Changing a minibinder against a bacterial DinB-like domain-containing protein

The target is a bacterial DinB-like domain-containing protein, with the sequence: MDRRQLLKRLEEAWEALKESYAGLSDAELLEPGVAGAWSVRDVIAHVTWWEEEALTHLPLILAGGRPPRYSVTYGGIDAFNARMTAQKKDLSLAEVMGQRDEVHRRLIAFIESAPGDQVSGETRFRRRLRLDTYGHYAKHARAIRNWREQSGRSSPRLRATRPGAASPRAPGH

The starting binder, our first baseline, is: MREVLLRFFDRFIEIGEQGRSFRELQRELYEELKKFDVEEALKVLEEFMDELGSPLVQGFGVMVRKLLRGDISFSFSW

Folding the sequences together gives this model.
Amino acid sequence: MDRRQLLKRLEEAWEALKESYAGLSDAELLEPGVAGAWSVRDVIAHVTWWEEEALTHLPLILAGGRPPRYSVTYGGIDAFNARMTAQKKDLSLAEVMGQRDEVHRRLIAFIESAPGDQVSGETRFRRRLRLDTYGHYAKHARAIRNWREQSGRSSPRLRATRPGAASPRAPGH
Amino acid sequence: MREVLLRFFDRFIEIGEQGRSFRELQRELYEELKKFDVEEALKVLEEFMDELGSPLVQGFGVMVRKLLRGDISFSFSW
């Protein structure tokens, strides 16, 4: 998988995550219980922290080093997640959305500048990137969709559907 | 054991991204985990999770611990 294919896969997963909560009101975005006690707003902030984490640690990996272990630095990943949730607890929904977009833009710029052999190979860089970003987006996109189905929230996809009984033709939607 | 965990973790991520069932993965992983001492396996798992340092590895860790405790329902939520 080359840089272009990696970016395409990452952006597709990112857009799928954003689509999973499209159409929700501000009150619905703040409703707890989507992932444990977290709301969609909390999930968005959480995904942003892991993009920031990637931006912090991927340069160390490129230099041949290893990021500090979470057991040493934070007492574990659960402690890290709890700490980051607390740090962002007082941000408004607008601030969370703004950080979401700004940090994601920085992440894309970083990937565009990364060494091609690190991006296209079976590398520690590519594995860590998948785990912190597009693999992680997919997890939360599914969690949000499941929550909406179970709670009866509106589907973000009240858009054109494929003709069910029609001949095989391009969707007219 | 570490090689088993890495191979199954890569599959765990792929299955989750594709929205497929984890039932078969768990069944196969259980057959591999039965070969190891439970206490040693838990130590290897903790080191594996800490080394990767990913939010996705925590869900995998939940799955592995359930299987090591003998939970053969093979139910799991991504």

Every structure and outcome here is computed, and none is measured.

Would the binder bind better or worse after G16→A and L52→A?

Prediction: Worse, apparently. Binder G16, in helix 1, grazes target R142, while L52, in helix 3, grazes target R127 and R128. The mutant cannot be placed reliably, and such light contacts do not explain why. We keep the baseline.

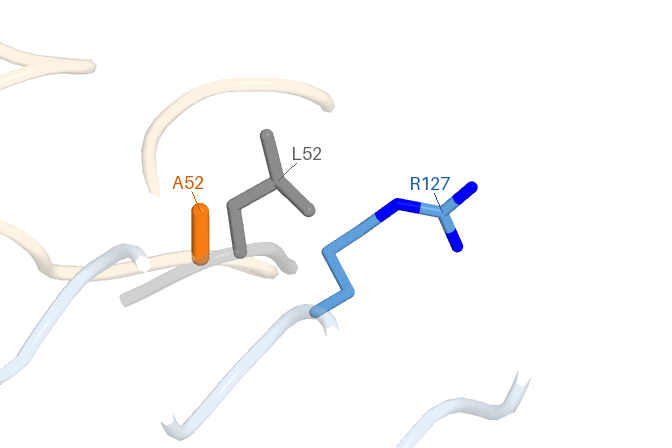
L52→A on the baseline pose near target R127, with the old side chain gray, the new one orange and target residues blue. Each close-up shows one of several predicted models, with close polar atoms joined by dashes; only those that persist from model to model count as bonds in the text.

Gain, loss or no change from D50→S and G53→W?

Prediction: Loss. Binder D50, in helix 3, forms a salt bridge with target R69 and hydrogen-bonds to S71. The binder's loop residue G53 lies near target W50, Y70 and I77. Serine removes the charge and tryptophan may crowd the loop, though no dependable pose shows either effect.

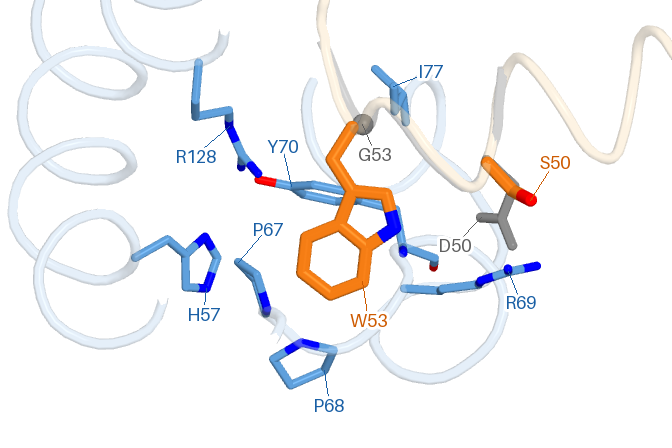
G53→W and D50→S on the baseline pose, near target R69, Y70, I77 and R128.

What happens to affinity for the target when P55→L and V57→F enter the binder?

Prediction: Affinity falls. In binder helix 4, P55 rests against target W50 and H136, and V57 skims target I77. The larger replacements may fit poorly, but the mutant's placement is uncertain and we cannot blame either alone.

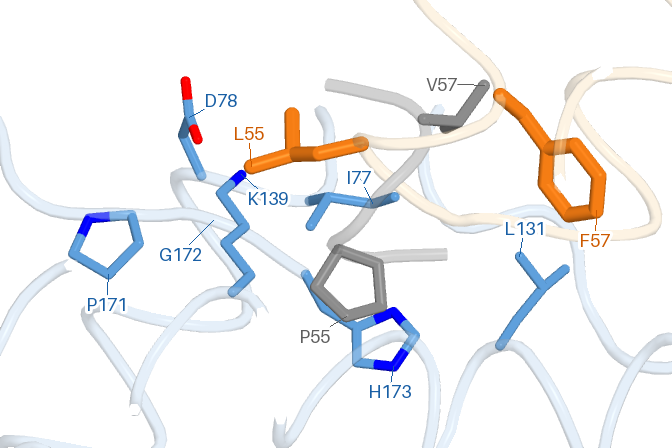
P55→L and V57→F with target I77, D78, L131 and K139.

Is binding better or worse after E17→Q and W78→Q?

Prediction: Worse. Binder E17, in helix 1, forms salt bridges with target R9 and R130, and the binder's terminal W78 lies against target K139 and R142. No convincing pose emerges. The glutamines give up a charge and a broad ring, and either could matter.

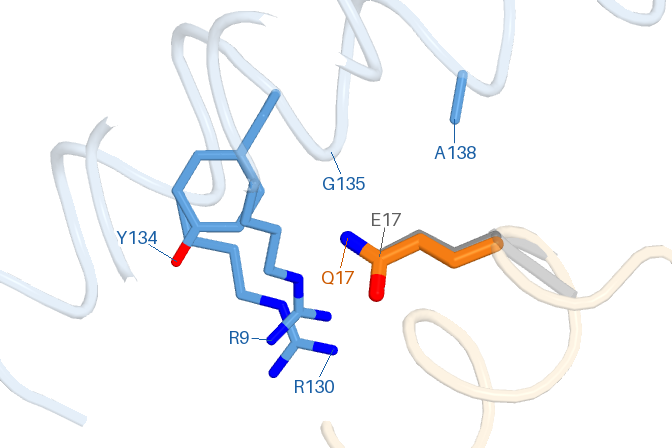
E17→Q on the baseline pose, among target R9, R130, Y134, G135 and A138.

Do S54→W and P55→V bring a gain, a loss or no change?

Prediction: Loss. Binder S54, in the loop before helix 4, touches target L131, while its neighbour P55 meets target W50 and H136. Tryptophan may be too bulky here, but the valine comes with it and the modelled complex is unreliable.

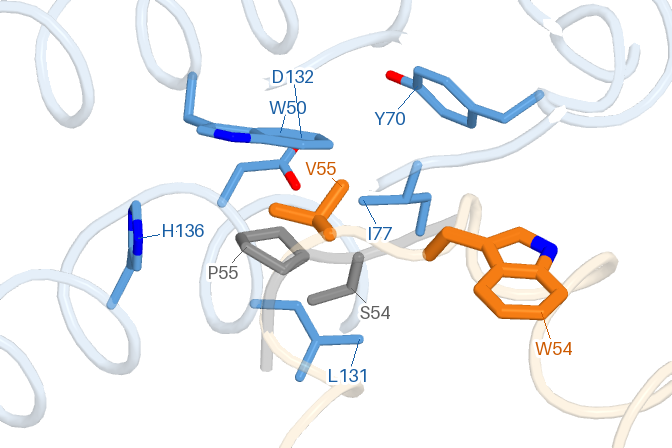
S54→W and P55→V on the baseline pose, near target W50, Y70, L131 and H136.

What happens to affinity with L6→M and L56→I?

Prediction: Affinity holds about steady. In binder helix 1, M6 leans on target R127, which leucine hardly reaches. In helix 4, I56 keeps target L131 but loses G135, H136 and K139. The binder shifts, gaining backbone hydrogen bonds to target R142 and R69 and losing its bonds to S71. These trades may cancel, and the starting binder remains the baseline.

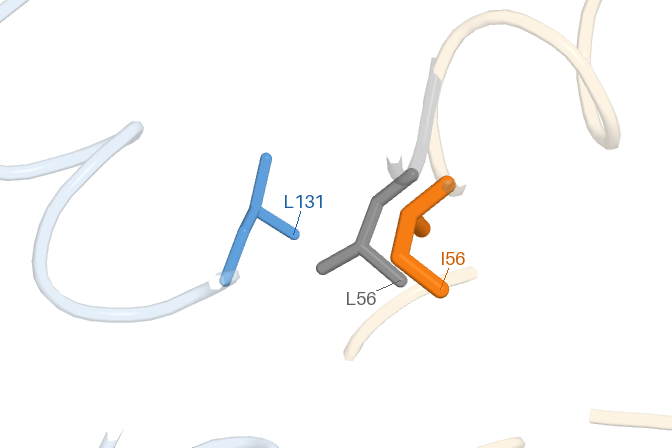
L56→I beside target L131, with the old binder laid onto the new pose.

Would the binder do better or worse with P55→M and W78→Y?

Prediction: Better. Binder M55 keeps proline's contact with target W50 and exchanges H136 for H46 and I77. Binder Y78 holds target K139 but lets go of R142, and binder Q58 loses its hydrogen bond to target D78. Methionine's flexible reach may help, though the changes are not separated. Both enter the baseline.

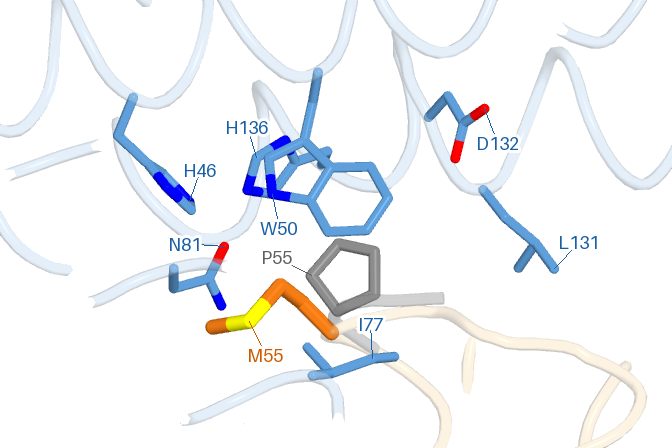
P55→M among target H46, W50, I77, N81 and H136.

Gain, loss or no change from Q58→E?

Prediction: Loss. Binder Q58, in helix 4, sits against target I77. Glutamate has a similar shape but brings a negative charge near target D78. Repulsion is a reasonable inference, although the mutant yields no trustworthy pose.

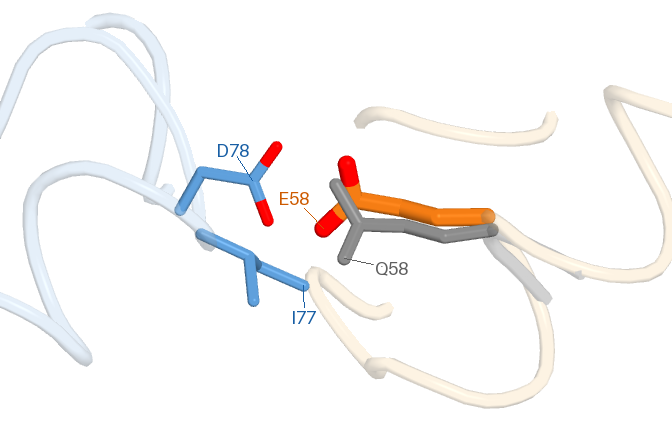
Q58→E on the baseline pose, beside target I77 and D78.

How does affinity respond to D10→L and G19→A?

Prediction: Affinity falls sharply. Binder D10, in helix 1, forms a salt bridge with target R127, while the loop residue G19 just brushes target R142. The mutant's position is unresolved. Leucine cannot keep the salt bridge, and alanine may also restrict the loop.

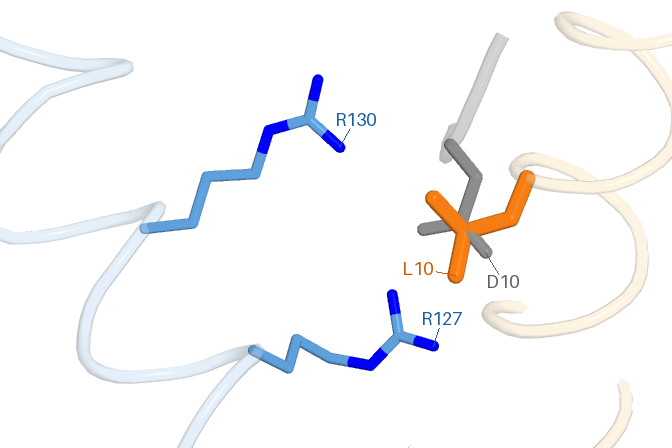
D10→L on the baseline pose, near target R127 and R130.

Would binding be better or worse after L56→Y and Q58→E?

Prediction: Worse, apparently. Binder Y56 retains target L131 but loses G135 and K139. In a shifted pose, binder E58 leaves target I77 for a salt bridge with R69 and a hydrogen bond to S71, while binder E47 loses its own bridge to that arginine. The new pairings seem not to repay what is displaced.

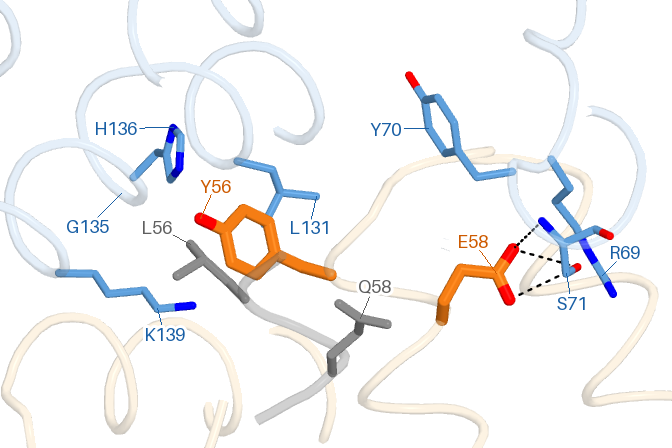
L56→Y and Q58→E with target R69, S71, L131, G135 and K139.

Should we expect gain, loss or no change from E47→A and E51→A?

Prediction: A large loss. Both glutamates sit in binder helix 3, where E47 pairs with target R69 and E51 lies at the edge of contact with it. No clear binding arrangement remains. This arginine probably favors acidic neighbours, though we cannot divide the cost between them.

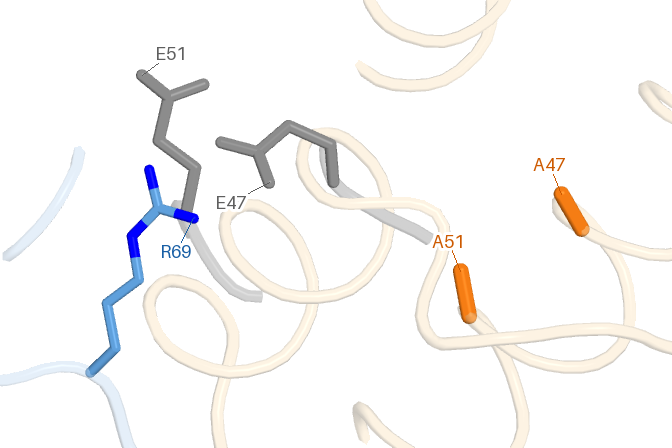
E47→A and E51→A on the baseline pose, beside target R69.

What happens to affinity when M55→E is introduced?

Prediction: Affinity rises sharply. Binder M55 lies against target H46, W50 and I77, whereas E55 hydrogen-bonds to target H46, N81 and H136. Because this change comes alone, it earns the credit. A site that accommodates a greasy side chain apparently prefers a carboxylate that satisfies its polar groups. E55 joins the baseline.

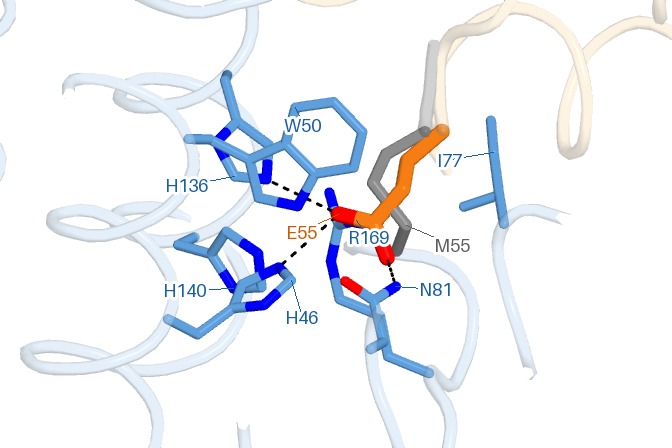
M55→E among target H46, W50, N81, H136 and H140.

Would the binder bind better or worse after S54→Y?

Prediction: Worse. Binder S54 touches target L131, but Y54 meets target R69 instead, and the pose moves. Binder E47 loses its salt bridge to that arginine, binder D50 loses its hydrogen bond to target S71, and binder D10 approaches the like-charged target E122. As with tryptophan earlier, the loop seems short of room for a large ring.

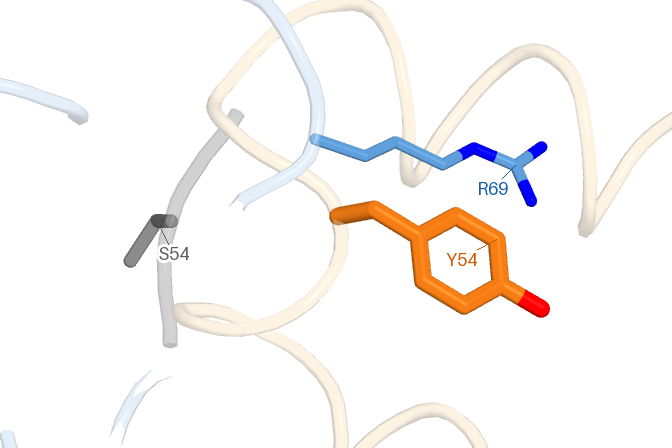
S54→Y beside target R69, with the old binder laid onto the new pose.

Gain, loss or no change from E55→P and Y78→F?

Prediction: A large loss. Binder P55 returns to target W50 and H136, giving up the hydrogen bonds to H46, N81 and H136. Binder F78 contacts target K139 and R142 but lacks the backbone hydrogen bond to K139. Given what M55→E does alone, losing the glutamate is probably the main cost.

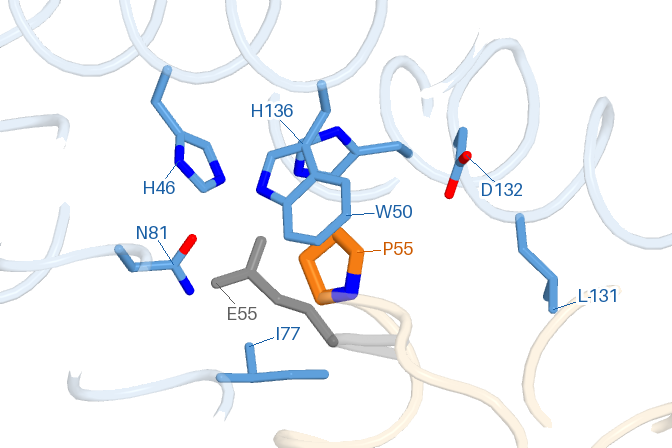
E55→P among target H46, W50, N81 and H136.

What becomes of affinity with L52→Y and G59→D?

Prediction: Affinity rises. Binder Y52 keeps the backbone hydrogen bond to target R128 and adds packing against R127 and L131. In binder helix 4, G59 has no steady partner, but D59 forms a salt bridge with target K139, as binder E55 now does too. Both added surface and matched charge may contribute, and both changes are kept.

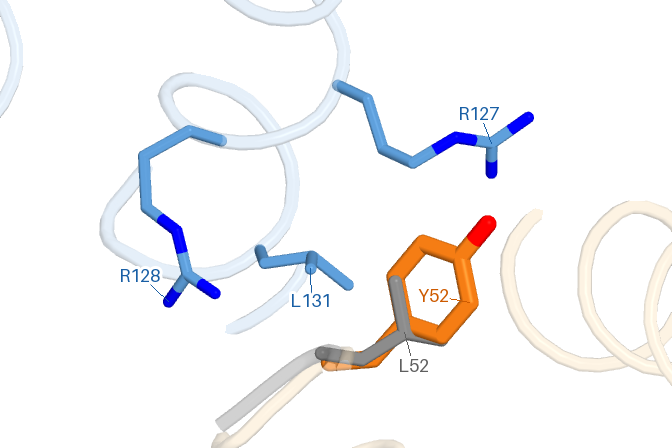
L52→Y with target R127, R128 and L131.

The best design overall carries L52→Y, P55→E, G59→D and W78→Y. It is predicted to bind far better than the start, with a confidently modelled interface. Its sequence is: MREVLLRFFDRFIEIGEQGRSFRELQRELYEELKKFDVEEALKVLEEFMDEYGSELVQDFGVMVRKLLRGDISFSFSY

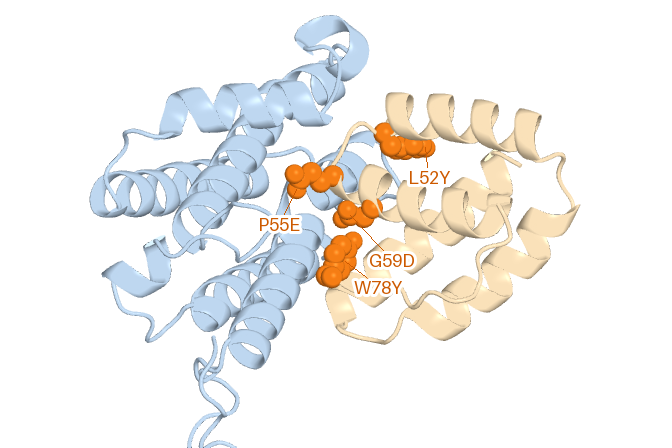
The final complex, with the target pale blue, the binder pale orange and side chains that differ from the start as orange spheres.

So what does this target want? The predictions favor acidic side chains facing its basic and polar groups. The clearest case is binder E55, which in the final model reaches target H46, N81, H136, H140 and K139. Around it, binder D10 pairs with target R127, E17 with target R9 and R130, E47 and D50 with target R69, and D59 with target K139, although these are tested only in paired changes.

The favored packing comes from binder F9, Y52 and L56 around target L131, I13 against target R130, and Y78 against target K139 and R142. The predictions also prefer a small serine at binder position 54 and a neutral glutamine at 58. They argue against removing the acidic partners, putting large rings in the loop at 53 and 54, or adding a negative charge beside target D78.